# Fitting a Nanobody to a Pentapeptide Repeat Protein

The target is a pentapeptide repeat-containing protein from Cyanobacteriota, and its binding site poses a mixed chemical problem. Greasy side chains (Trp59, Leu62, Leu67, Met77) lie beside charged ones (Arg18, Lys63, Lys76, Asp79, Arg81). A binder has to cover the first group without leaving the second poorly matched.

Target sequence: MDAKEILGLYATGQRNFRLKDLKNLVLSHATLNGADFTGANLSGCDLSYSDLTNANLNWTNLKGSNLTGAHMRGAKMPDGRIHNDRMESANYLGT

The binder is a nanobody, a single antibody domain that reaches its target mainly through three loops, CDR1 to CDR3. Residues are numbered sequentially along each chain, not by an antibody scheme.

Starting nanobody: QVQLVESGGGLVQAGDSLRLSCAASGLTFSRYTMGWFRQAPGREREFVASIRRSGSTDYGTDSVKGRFAISRDNAKNTMYLQMNSLKPEDTAVYYCAAIPEGGGLDEDIYWGQGTQVTVSS

Modelled complex:
Amino acid sequence: MDAKEILGLYATGQRNFRLKDLKNLVLSHATLNGADFTGANLSGCDLSYSDLTNANLNWTNLKGSNLTGAHMRGAKMPDGRIHNDRMESANYLGT
Amino acid sequence: QVQLVESGGGLVQAGDSLRLSCAASGLTFSRYTMGWFRQAPGREREFVASIRRSGSTDYGTDSVKGRFAISRDNAKNTMYLQMNSLKPEDTAVYYCAAIPEGGGLDEDIYWGQGTQVTVSS
Repeated sequence: MDAKEILGLYATGQRNFRLKDLKNLVLSHATLNGADFTGANLSGCDLSYSDLTNANLNWTNLKGSNLTGAHMRGAKMPDGRIHNDRMESANYLGT
Repeated sequence: QVQLVESGGGLVQAGDSLRLSCAASGLTFSRYTMGWFRQAPGREREFVASIRRSGSTDYGTDSVKGRFAISRDNAKNTMYLQMNSLKPEDTAVYYCAAIPEGGGLDEDIYWGQGTQVTVSS
């Protein structure tokens, strides 16, 4: 599945992207609020400046991904914690 | 190194119960979010349940919620999945998984080798 497919499906109302292989995709500036990526492989993705508000990222692989400027308020993070929207930088997941 | 070893799988009849165990070694168990996934033949791996350090739980689908209960015993470095009212569609290999809480983007997810659960009708 490529970035064009994901964004097209999202635009039609699809929110379920669970356990998909989505590695190395360019999804910068994407509208993905409320999307369910539970268990998806998002490694190497460019998610910079994307709207991930209330997205489910639980159990995702985000290794090597870029989250600079992403909006993640209310997102469920890979470890299951709910993110407070206090991060403006890509290096979040350590605080 | 980190090892996750599942046990408790087997062949059962529809309506039966099973309890799966996941014994962990090589990690500080109490610092990990633990989870169960499953994969039926010819299907993609599916999220079943997760339990955080706090004891907070999540379940993958409504059909699992209410029938399955995830728990952990940090003193024993063991996570459990109690599976009640089993159905043939629960037939799968069940995998234990672990992810450190509070890790950075580069943290690995650890996986067990799986235990087979077969539910005959």

At the start, the binder's Thr33, Phe37, Ser50, Ala97, Ile99 and Ile109 gather around the target's Trp59. Its Asp58 and Asp108 form salt bridges with the target's Lys76 and Lys63, and Leu105 enters a greasy pocket. Structures and outcomes alike are computed, by a model that scores predicted interfaces; nothing here is measured. The notation p.Ser50Arg means that the binder's serine 50 becomes arginine.

## 1. p.Ser50Arg, p.Ile99Leu and p.Asp108Leu

Q: Ser50 in CDR2 hydrogen-bonds and packs against the target's Trp59. In CDR3, Ile99 packs on target Trp59, Pro78 and Asp79, while Asp108 pairs with Lys63. In the computational model, do p.Ser50Arg, p.Ile99Leu and p.Asp108Leu together tighten or loosen the complex?

A: They loosen it by a large predicted margin, and the starting design remains the running best. The model finds no dependable pose, so new contacts can't be read. Losing the negative charge that faces Lys63 probably hurts, but the three replacements can't be separated.

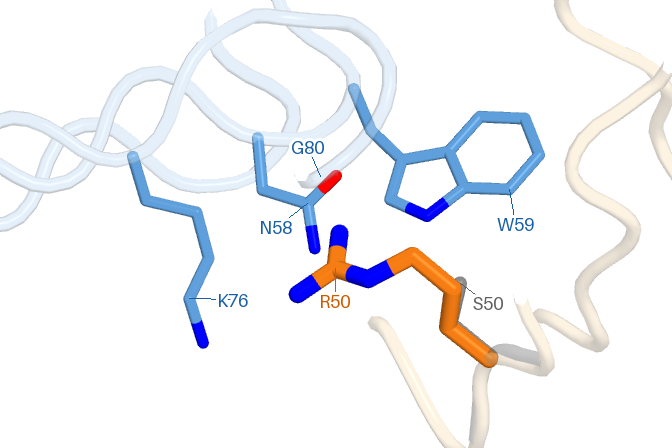
Close-up of p.Ser50Arg laid onto the earlier design's pose, with the old side chain gray, the new one orange, and target residues Asn58, Trp59, Lys76 and Gly80 blue. Throughout, dashed lines are the polar contacts of just the one model drawn; only those that persist from model to model count as bonds in the text.

## 2. p.Asp58Leu, p.Pro100Arg and p.Gly104Arg

Q: Asp58 in CDR2 holds a salt bridge with target Lys76. In CDR3, Pro100 grazes Asp79 and Gly104 grazes Leu93 and Gly94. Is this trio something I'd regret ordering, binding-wise?

A: Not really; predicted binding is about the same, and the running best stays. Leu58 only brushes target Asn58, and Arg100 still only grazes Asp79. Arg104 now packs on Leu93, and Gly103 gains a backbone hydrogen bond to Arg81. Against that, the salt bridge and Ser50's hydrogen bond to Trp59 disappear. Gains and losses may roughly cancel.

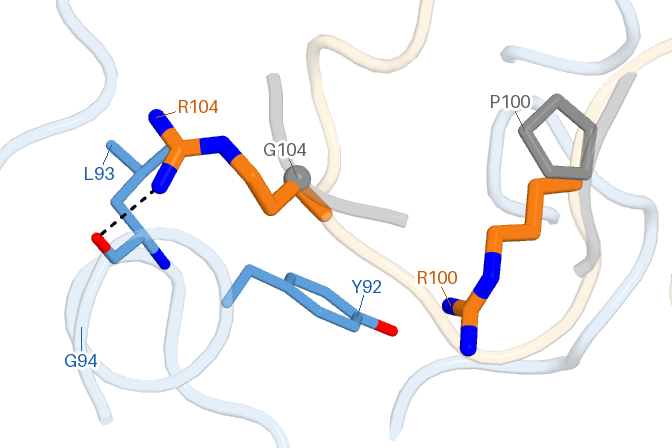
Close-up of p.Gly104Arg and p.Pro100Arg, with target residues Tyr92, Leu93 and Gly94.

## 3. p.Asp58Phe, p.Leu105Tyr and p.Ile109Phe

Q: Asp58 pairs with target Lys76. Leu105 packs on Leu62, Leu67 and Leu93, and Ile109 packs on Trp59. Evaluate the effect of p.Asp58Phe, p.Leu105Tyr and p.Ile109Phe on the affinity of the binder for the target.

A: Predicted affinity decreases, and the running best is kept. The new rings do find partners: Phe58 packs on Asn58 and Lys76, Tyr105 on Leu62, Leu67, Ala90, Asn91 and Tyr92, and Phe109 on Trp59, Thr60 and Asn61. Tyr105 also hydrogen-bonds the backbone of Ser65. Elsewhere, Ser50 loses its hydrogen bond to Trp59 and Gly60 its backbone hydrogen bond to Arg18. Perhaps the added bulk disturbs these neighbors.

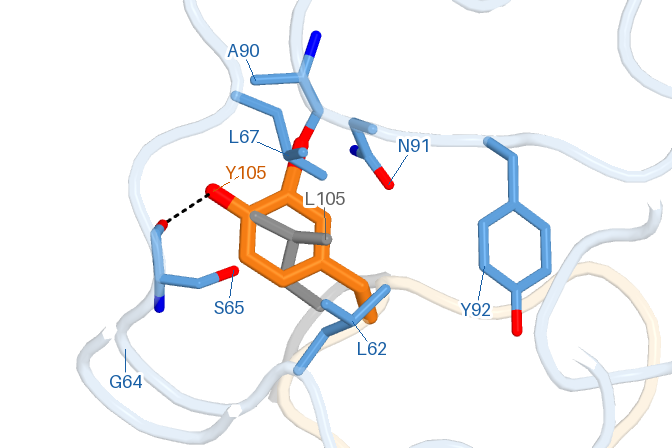
Close-up of p.Leu105Tyr, with target residues Leu62, Gly64, Ser65, Leu67, Ala90, Asn91 and Tyr92.

## 4. p.Thr33Tyr and p.Ile109Pro

Q: Thr33 in CDR1 packs on target Trp59 and Asp79, and its side chain hydrogen-bonds the backbone of Asp79. Ile109 packs on Trp59. How does the pair p.Thr33Tyr and p.Ile109Pro change affinity for the target?

A: It probably lowers it, and by a lot; the running best is unchanged. No reliable pose emerges, so there are no new contacts to describe. Tyrosine is much larger than threonine and may not fit where Thr33 sits, but Pro109 could equally be to blame.

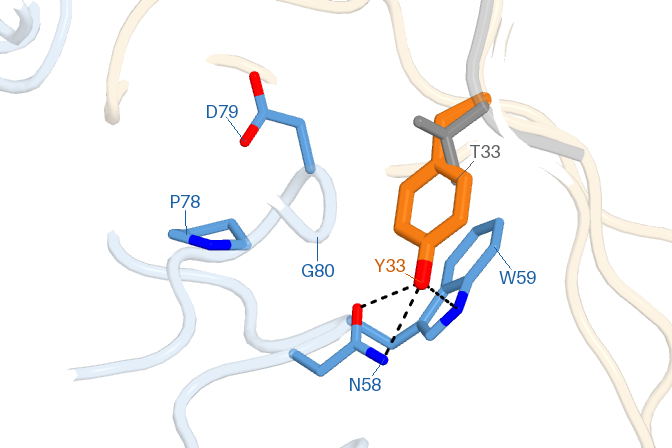
Close-up of p.Thr33Tyr, with target residues Asn58, Trp59, Pro78, Asp79 and Gly80.

## 5. p.Gly102Asp

Q: Gly102 in CDR3 makes a backbone hydrogen bond to target Asp79. Does the p.Gly102Asp variant show enhanced affinity over the running best?

A: No, it is diminished in the prediction, and the running best stands. Asp102 keeps the backbone hydrogen bond and gains a salt bridge with target Arg81, yet it also puts a second negative charge near Asp79. That repulsion probably offsets the new attraction. The hydrogen bonds from Ser50 to Trp59 and from Gly60 to Arg18 are lost as well.

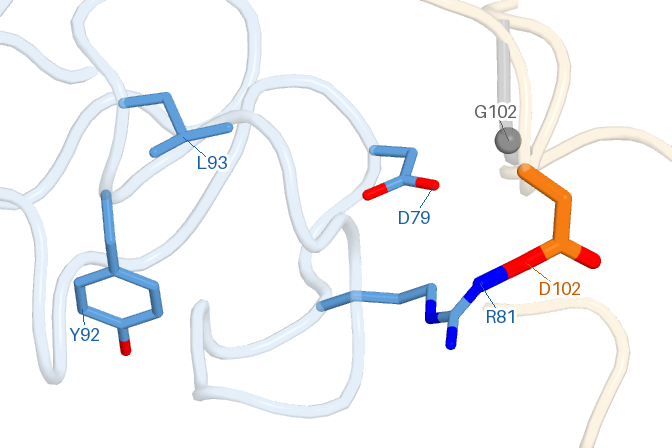
Close-up of p.Gly102Asp, with target residues Asp79, Arg81, Tyr92 and Leu93.

## 6. p.Ser50Asp, p.Asp58Trp and p.Leu105Met

Q: Ser50 hydrogen-bonds and packs on target Trp59, Asp58 pairs with Lys76, and Leu105 packs on Leu62, Leu67 and Leu93. In the computational model, do p.Ser50Asp, p.Asp58Trp and p.Leu105Met tighten or loosen the complex?

A: They tighten it, and this variant becomes the running best, carrying all three replacements forward. Asp50 keeps both of Ser50's contacts with Trp59. Trp58 gives up the salt bridge and packs on target Thr38 and Asn58. Met105 packs on Leu62, Leu67, Met77, Pro78 and Tyr92. Arg52 now hydrogen-bonds the backbone of Gly80. Broader nonpolar packing is a likely contributor, though no single replacement can claim the credit.

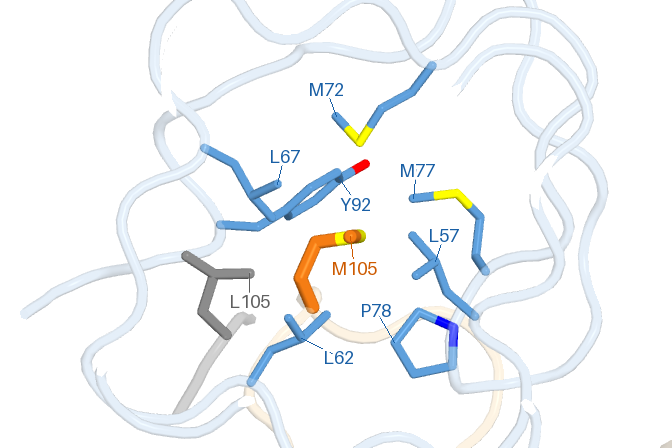
Close-up of p.Leu105Met, with target residues Leu57, Leu62, Leu67, Met72, Met77, Pro78 and Tyr92.

## 7. p.Trp58Tyr

Q: In the new running best, Trp58 packs on target Thr38 and Asn58. Is p.Trp58Tyr something I'd regret ordering, binding-wise?

A: Probably; predicted binding gets worse, and Trp58 stays. Tyr58 loses both packing partners and only skims Lys76. Tyrosine is aromatic too, but its smaller ring system likely covers less of the target here.

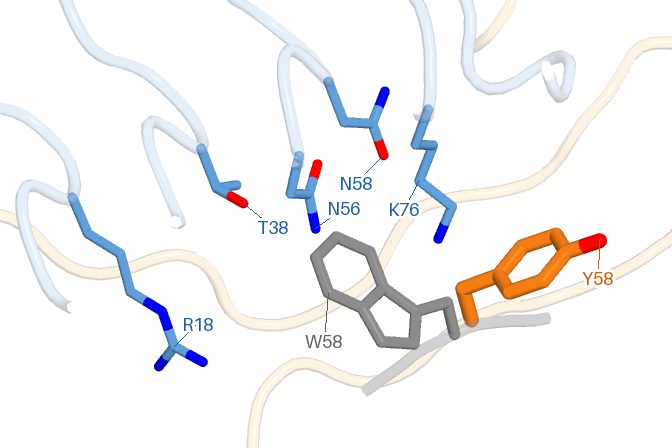
Close-up of p.Trp58Tyr, with target residues Arg18, Thr38, Asn56, Asn58 and Lys76.

## 8. p.Ser54Asp and p.Gly104Pro

Q: Ser54 in CDR2 has no steady contact with the target, and Gly104 in CDR3 merely grazes Tyr92. Evaluate the effect of p.Ser54Asp and p.Gly104Pro on the affinity of the binder for the target.

A: Predicted affinity increases, and both replacements enter the running best. Asp54 still has no steady partner and Pro104 still only grazes Tyr92, while neighboring Met105 adds packing on target Met72. Proline is stiffer than glycine and might steady the loop, but the contacts explain little and the two changes remain unseparated.

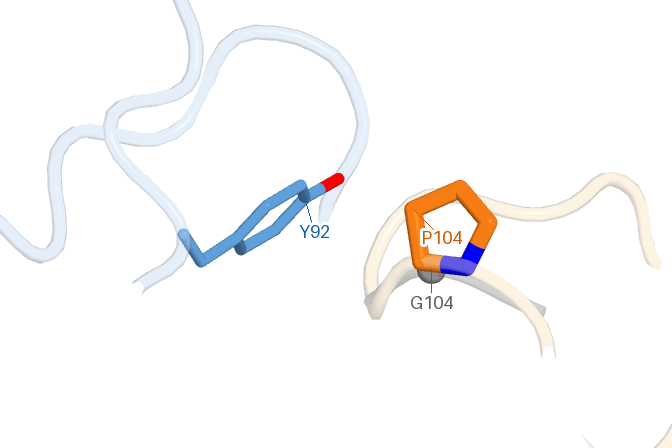
Close-up of p.Gly104Pro, with target residue Tyr92.

## 9. p.Gly35Arg and p.Arg52Ser

Q: Gly35 in CDR1 lightly touches target Trp59. Arg52 in CDR2 packs on Gly80 and Arg81, and its side chain hydrogen-bonds the backbone of Gly80. How does the pair p.Gly35Arg and p.Arg52Ser change affinity for the target?

A: It probably lowers it severely, so the running best holds. The model offers no trustworthy pose. A long, charged side chain in place of Gly35 could well clash close to Trp59, and the short Ser52 may not reach Arg52's partners; the result doesn't say which matters more.

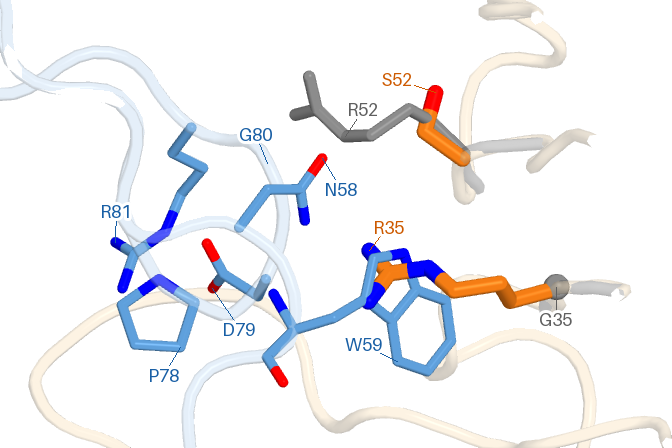
Close-up of p.Gly35Arg and p.Arg52Ser laid onto the earlier design's pose, with target residues Asn58, Trp59, Pro78, Asp79, Gly80 and Arg81.

## 10. p.Glu107Asp

Q: Glu107 in CDR3 comes only marginally near target Lys63. Does the p.Glu107Asp variant show enhanced affinity over the running best?

A: No, the prediction is comparable, and Glu107 is retained. Asp107 has the same marginal contact with Lys63, although Met105 loses its packing on Met72 and Tyr92. The replacement keeps the negative charge and only shortens the side chain, which fits a small effect.

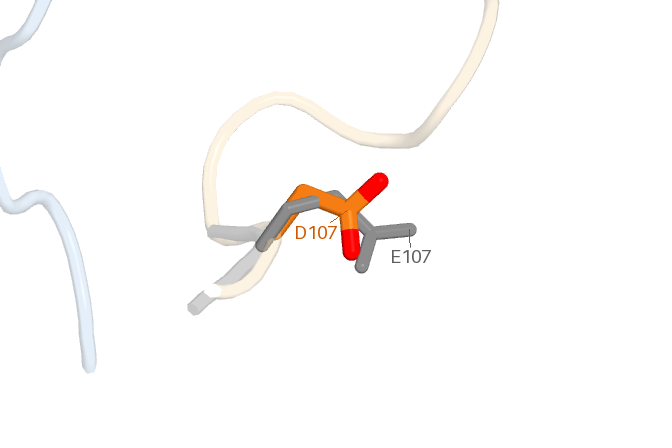
Close-up of p.Glu107Asp, where no target residue is close enough to be drawn.

## 11. p.Asp50Tyr, p.Arg52Lys and p.Ile99Ala

Q: Asp50 hydrogen-bonds and packs on target Trp59. Arg52 packs on Gly80 and Arg81 and hydrogen-bonds the backbone of Gly80. Ile99 packs on Trp59, Pro78 and Asp79. In the computational model, do p.Asp50Tyr, p.Arg52Lys and p.Ile99Ala tighten or loosen the complex?

A: They loosen it greatly, and the running best is untouched. Again no pose can be trusted. Alanine is far smaller than isoleucine, so nonpolar cover over Trp59 and Pro78 is probably lost, but the other two replacements may matter as much.

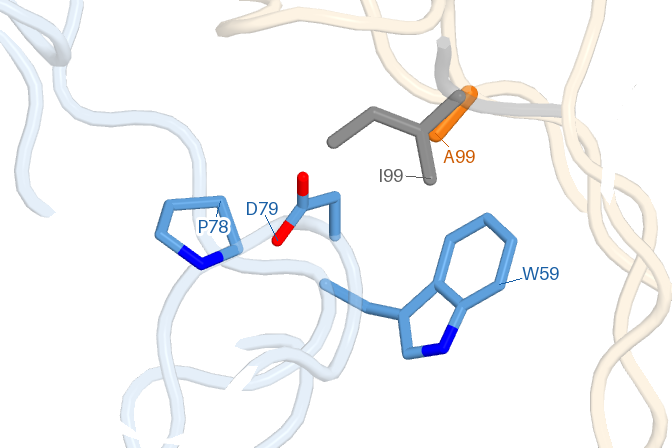
Close-up of p.Ile99Ala, with target residues Trp59, Pro78 and Asp79.

## 12. p.Gly103Gln

Q: Gly103 in CDR3 makes a backbone hydrogen bond to target Arg81. Is p.Gly103Gln something I'd regret ordering, binding-wise?

A: Very probably; predicted binding is far worse, and Gly103 stays. Gln103 packs on target Asn91 but loses the backbone hydrogen bond. Met105 drops its packing on Leu67 and Met72, and Asp106 its backbone hydrogen bond to Lys63. A bulkier side chain here seems to upset how the neighboring loop sits.

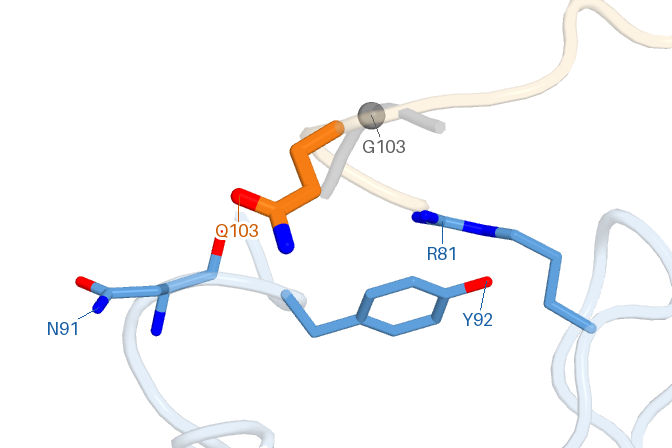
Close-up of p.Gly103Gln, with target residues Arg81, Asn91 and Tyr92.

## 13. p.Pro100Tyr

Q: Pro100 in CDR3 does little more than graze target Asp79. Evaluate the effect of p.Pro100Tyr on the affinity of the binder for the target.

A: Predicted affinity increases, and Tyr100 joins the running best. Yet Tyr100 has the same slight contact with Asp79 that Pro100 had. The listed contacts don't explain the gain.

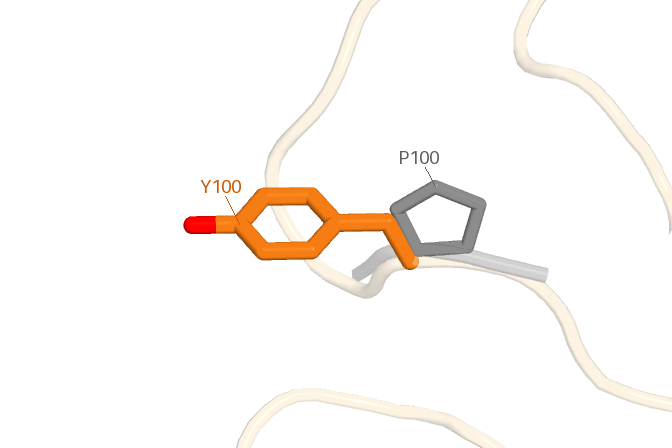
Close-up of p.Pro100Tyr, where no target residue is close enough to be drawn.

## 14. p.Ile109Gly

Q: Ile109, near the end of CDR3, packs on target Trp59. How does p.Ile109Gly change affinity for the target?

A: It probably lowers it by a large margin, and Ile109 is kept. Gly109 has no steady contact with the target. Trp58 picks up packing on Lys76, but Ile99 loses Asp79, and the backbone hydrogen bonds from Gly103 to Arg81 and Asp106 to Lys63 vanish. Removing a nonpolar side chain from beside Trp59 is the likely root.

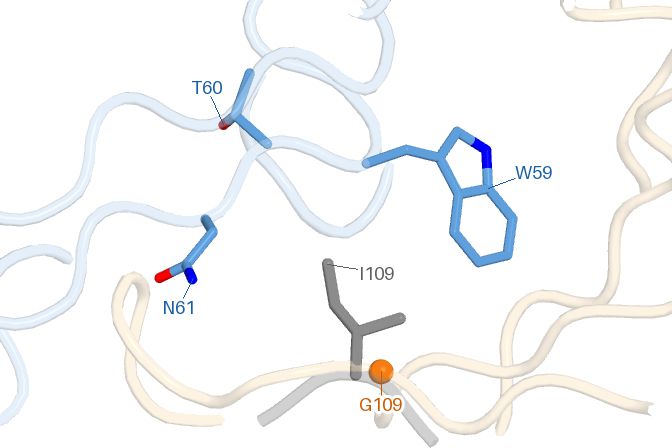
Close-up of p.Ile109Gly, with target residues Trp59, Thr60 and Asn61.

## 15. p.Trp58Leu, p.Ala97Trp and p.Met105Val

Q: Trp58 packs on target Thr38 and Asn58, and Ala97 in CDR3 packs on Trp59. Met105 packs on Leu62, Leu67, Met72, Met77, Pro78 and Tyr92. Does the variant with p.Trp58Leu, p.Ala97Trp and p.Met105Val show enhanced affinity over the running best?

A: No, it is greatly diminished in the prediction, and the running best remains. No pose is firm enough to read. Valine is shorter than methionine and probably fills the pocket less well, while tryptophan may be too large for Ala97's place; the shares of blame are unknown.

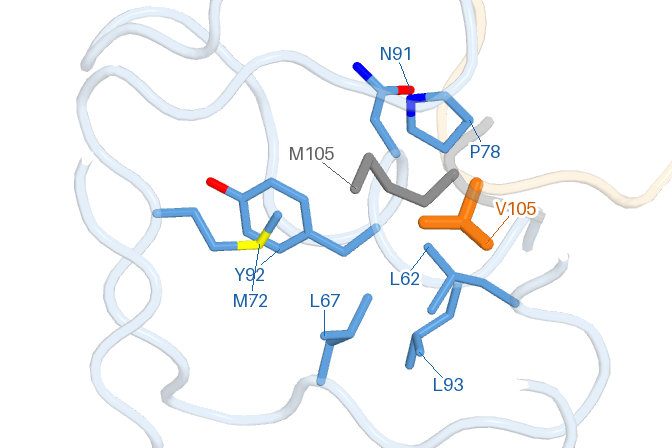
Close-up of p.Met105Val laid onto the earlier design's pose, with target residues Leu62, Leu67, Met72, Pro78, Asn91, Tyr92 and Leu93.

## 16. p.Tyr100Thr

Q: Tyr100 grazes target Asp79. In the computational model, does p.Tyr100Thr tighten or loosen the complex?

A: It loosens the complex, so Tyr100 is kept. Thr100 has the same faint contact with Asp79. As with the earlier replacement at this position, the contacts are silent about why tyrosine is favored.

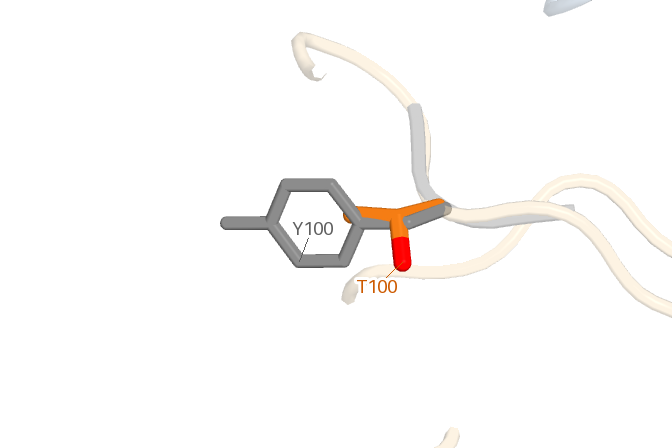
Close-up of p.Tyr100Thr, where no target residue is close enough to be drawn.

## 17. p.Arg52His

Q: Arg52 packs on target Gly80 and Arg81, and its side chain hydrogen-bonds the backbone of Gly80. Is p.Arg52His something I'd regret ordering, binding-wise?

A: Probably; predicted binding gets worse, and Arg52 stays. His52 still packs on Gly80 but loses the hydrogen bond and the contact with Arg81, and Trp58 no longer packs on Asn58. Histidine's shorter side chain likely can't make all of arginine's contacts.

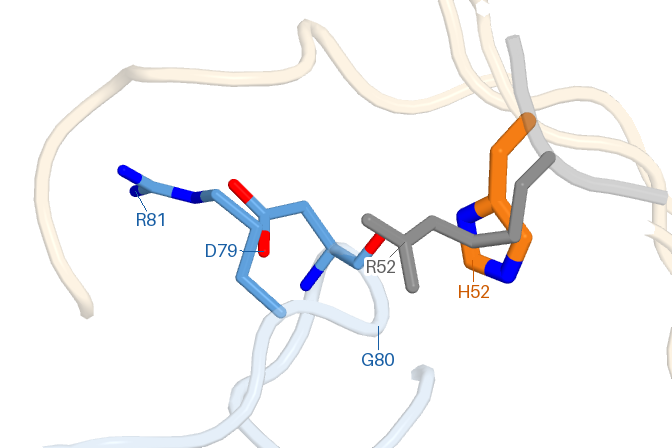
Close-up of p.Arg52His, with target residues Asp79, Gly80 and Arg81.

## 18. p.Asp50Val and p.Ile109Val

Q: Asp50 hydrogen-bonds and packs on target Trp59, and Ile109 packs on the same tryptophan. Evaluate the effect of p.Asp50Val and p.Ile109Val on the affinity of the binder for the target.

A: Predicted affinity decreases sharply, and the running best is unaltered. The pose is too uncertain to interpret. Valine's side chain can't hydrogen-bond, so Val50 would forfeit that link to Trp59. Val109 is a milder change, but its share is untested.

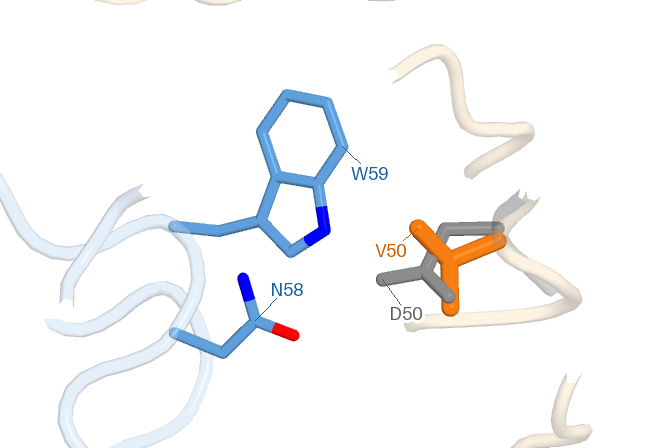
Close-up of p.Asp50Val laid onto the earlier design's pose, with target residues Asn58 and Trp59.

## 19. p.Gly35Tyr, p.Arg52His and p.Asp106His

Q: Gly35 lightly touches target Trp59, and Arg52 holds Gly80 and Arg81. Asp106 in CDR3 packs on Leu62 and Lys63 and makes a backbone hydrogen bond to Lys63. How do p.Gly35Tyr, p.Arg52His and p.Asp106His together change affinity for the target?

A: They probably lower it drastically, and the running best stands. No usable pose results. p.Arg52His alone is already predicted to be harmful, though less so. The further drop may come from bulk at position 35, the lost negative charge near Lys63, or both.

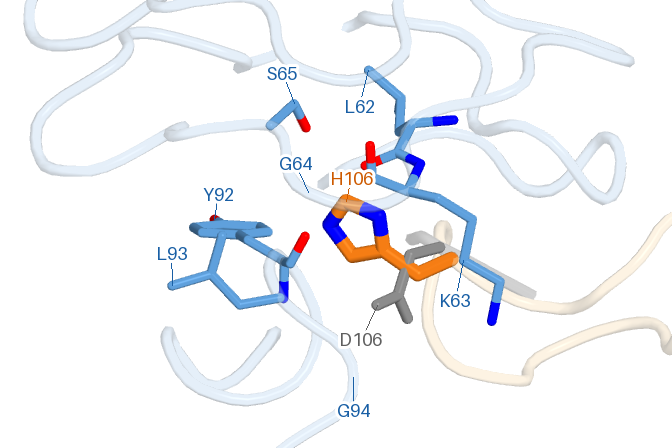
Close-up of p.Asp106His laid onto the earlier design's pose, with target residues Leu62, Lys63, Gly64, Ser65, Tyr92, Leu93 and Gly94.

## The overall best design

The overall best is the variant that p.Pro100Tyr produces. Relative to the start it carries p.Ser50Asp, p.Ser54Asp, p.Asp58Trp, p.Pro100Tyr, p.Gly104Pro and p.Leu105Met, and it is predicted to bind far better.

Final nanobody: QVQLVESGGGLVQAGDSLRLSCAASGLTFSRYTMGWFRQAPGREREFVADIRRDGSTWYGTDSVKGRFAISRDNAKNTMYLQMNSLKPEDTAVYYCAAIYEGGPMDEDIYWGQGTQVTVSS

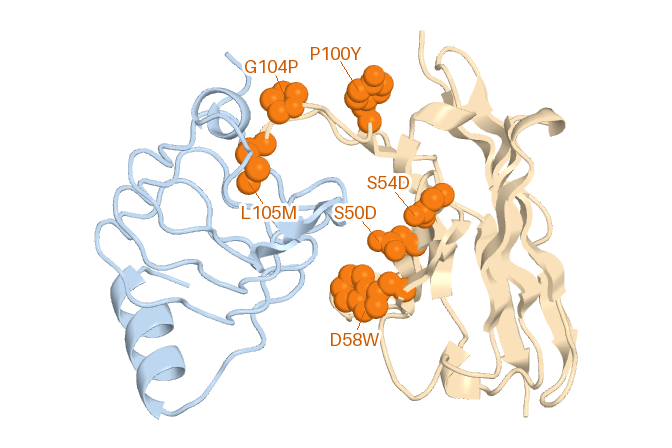
The whole final complex, with the target pale blue, the binder pale orange, and the side chains that differ from the start shown as orange spheres.

## What this target wants from a binder

The predictions favor a binder that closes around the target's Trp59. Position 109 needs a nonpolar side chain: glycine alone is strongly disfavored, and isoleucine outlasts every alternative tried, though the others came with companions. Ile99 and Ala97 also cover Trp59, and the groups that replace them fare badly. Position 50 seems to suit a small polar or acidic residue that hydrogen-bonds Trp59; arginine, tyrosine and valine appear only in failing groups.

Around this core, the predictions favor a long, flexible, nonpolar side chain at 105, where methionine reaches Leu62, Leu67, Met72, Met77, Pro78 and Tyr92. That preference rests on grouped changes. At 58, tryptophan clearly beats tyrosine, and its packing on Thr38 and Asn58 seems able to make up for the salt bridge to Lys76. At 52, arginine beats histidine, holding Gly80 and Arg81.

Charge needs care. Asp108 pairs with Lys63 and is best left acidic, although its loss was tested only in company. Near Asp79, another acid at 102 is disfavored even when it also reaches Arg81. Gly103 should stay glycine, and bulk at 35 looks risky. Tyrosine at 100 beats both proline and threonine for reasons the contacts don't show, a reminder that a favorable prediction doesn't always come with an explanation.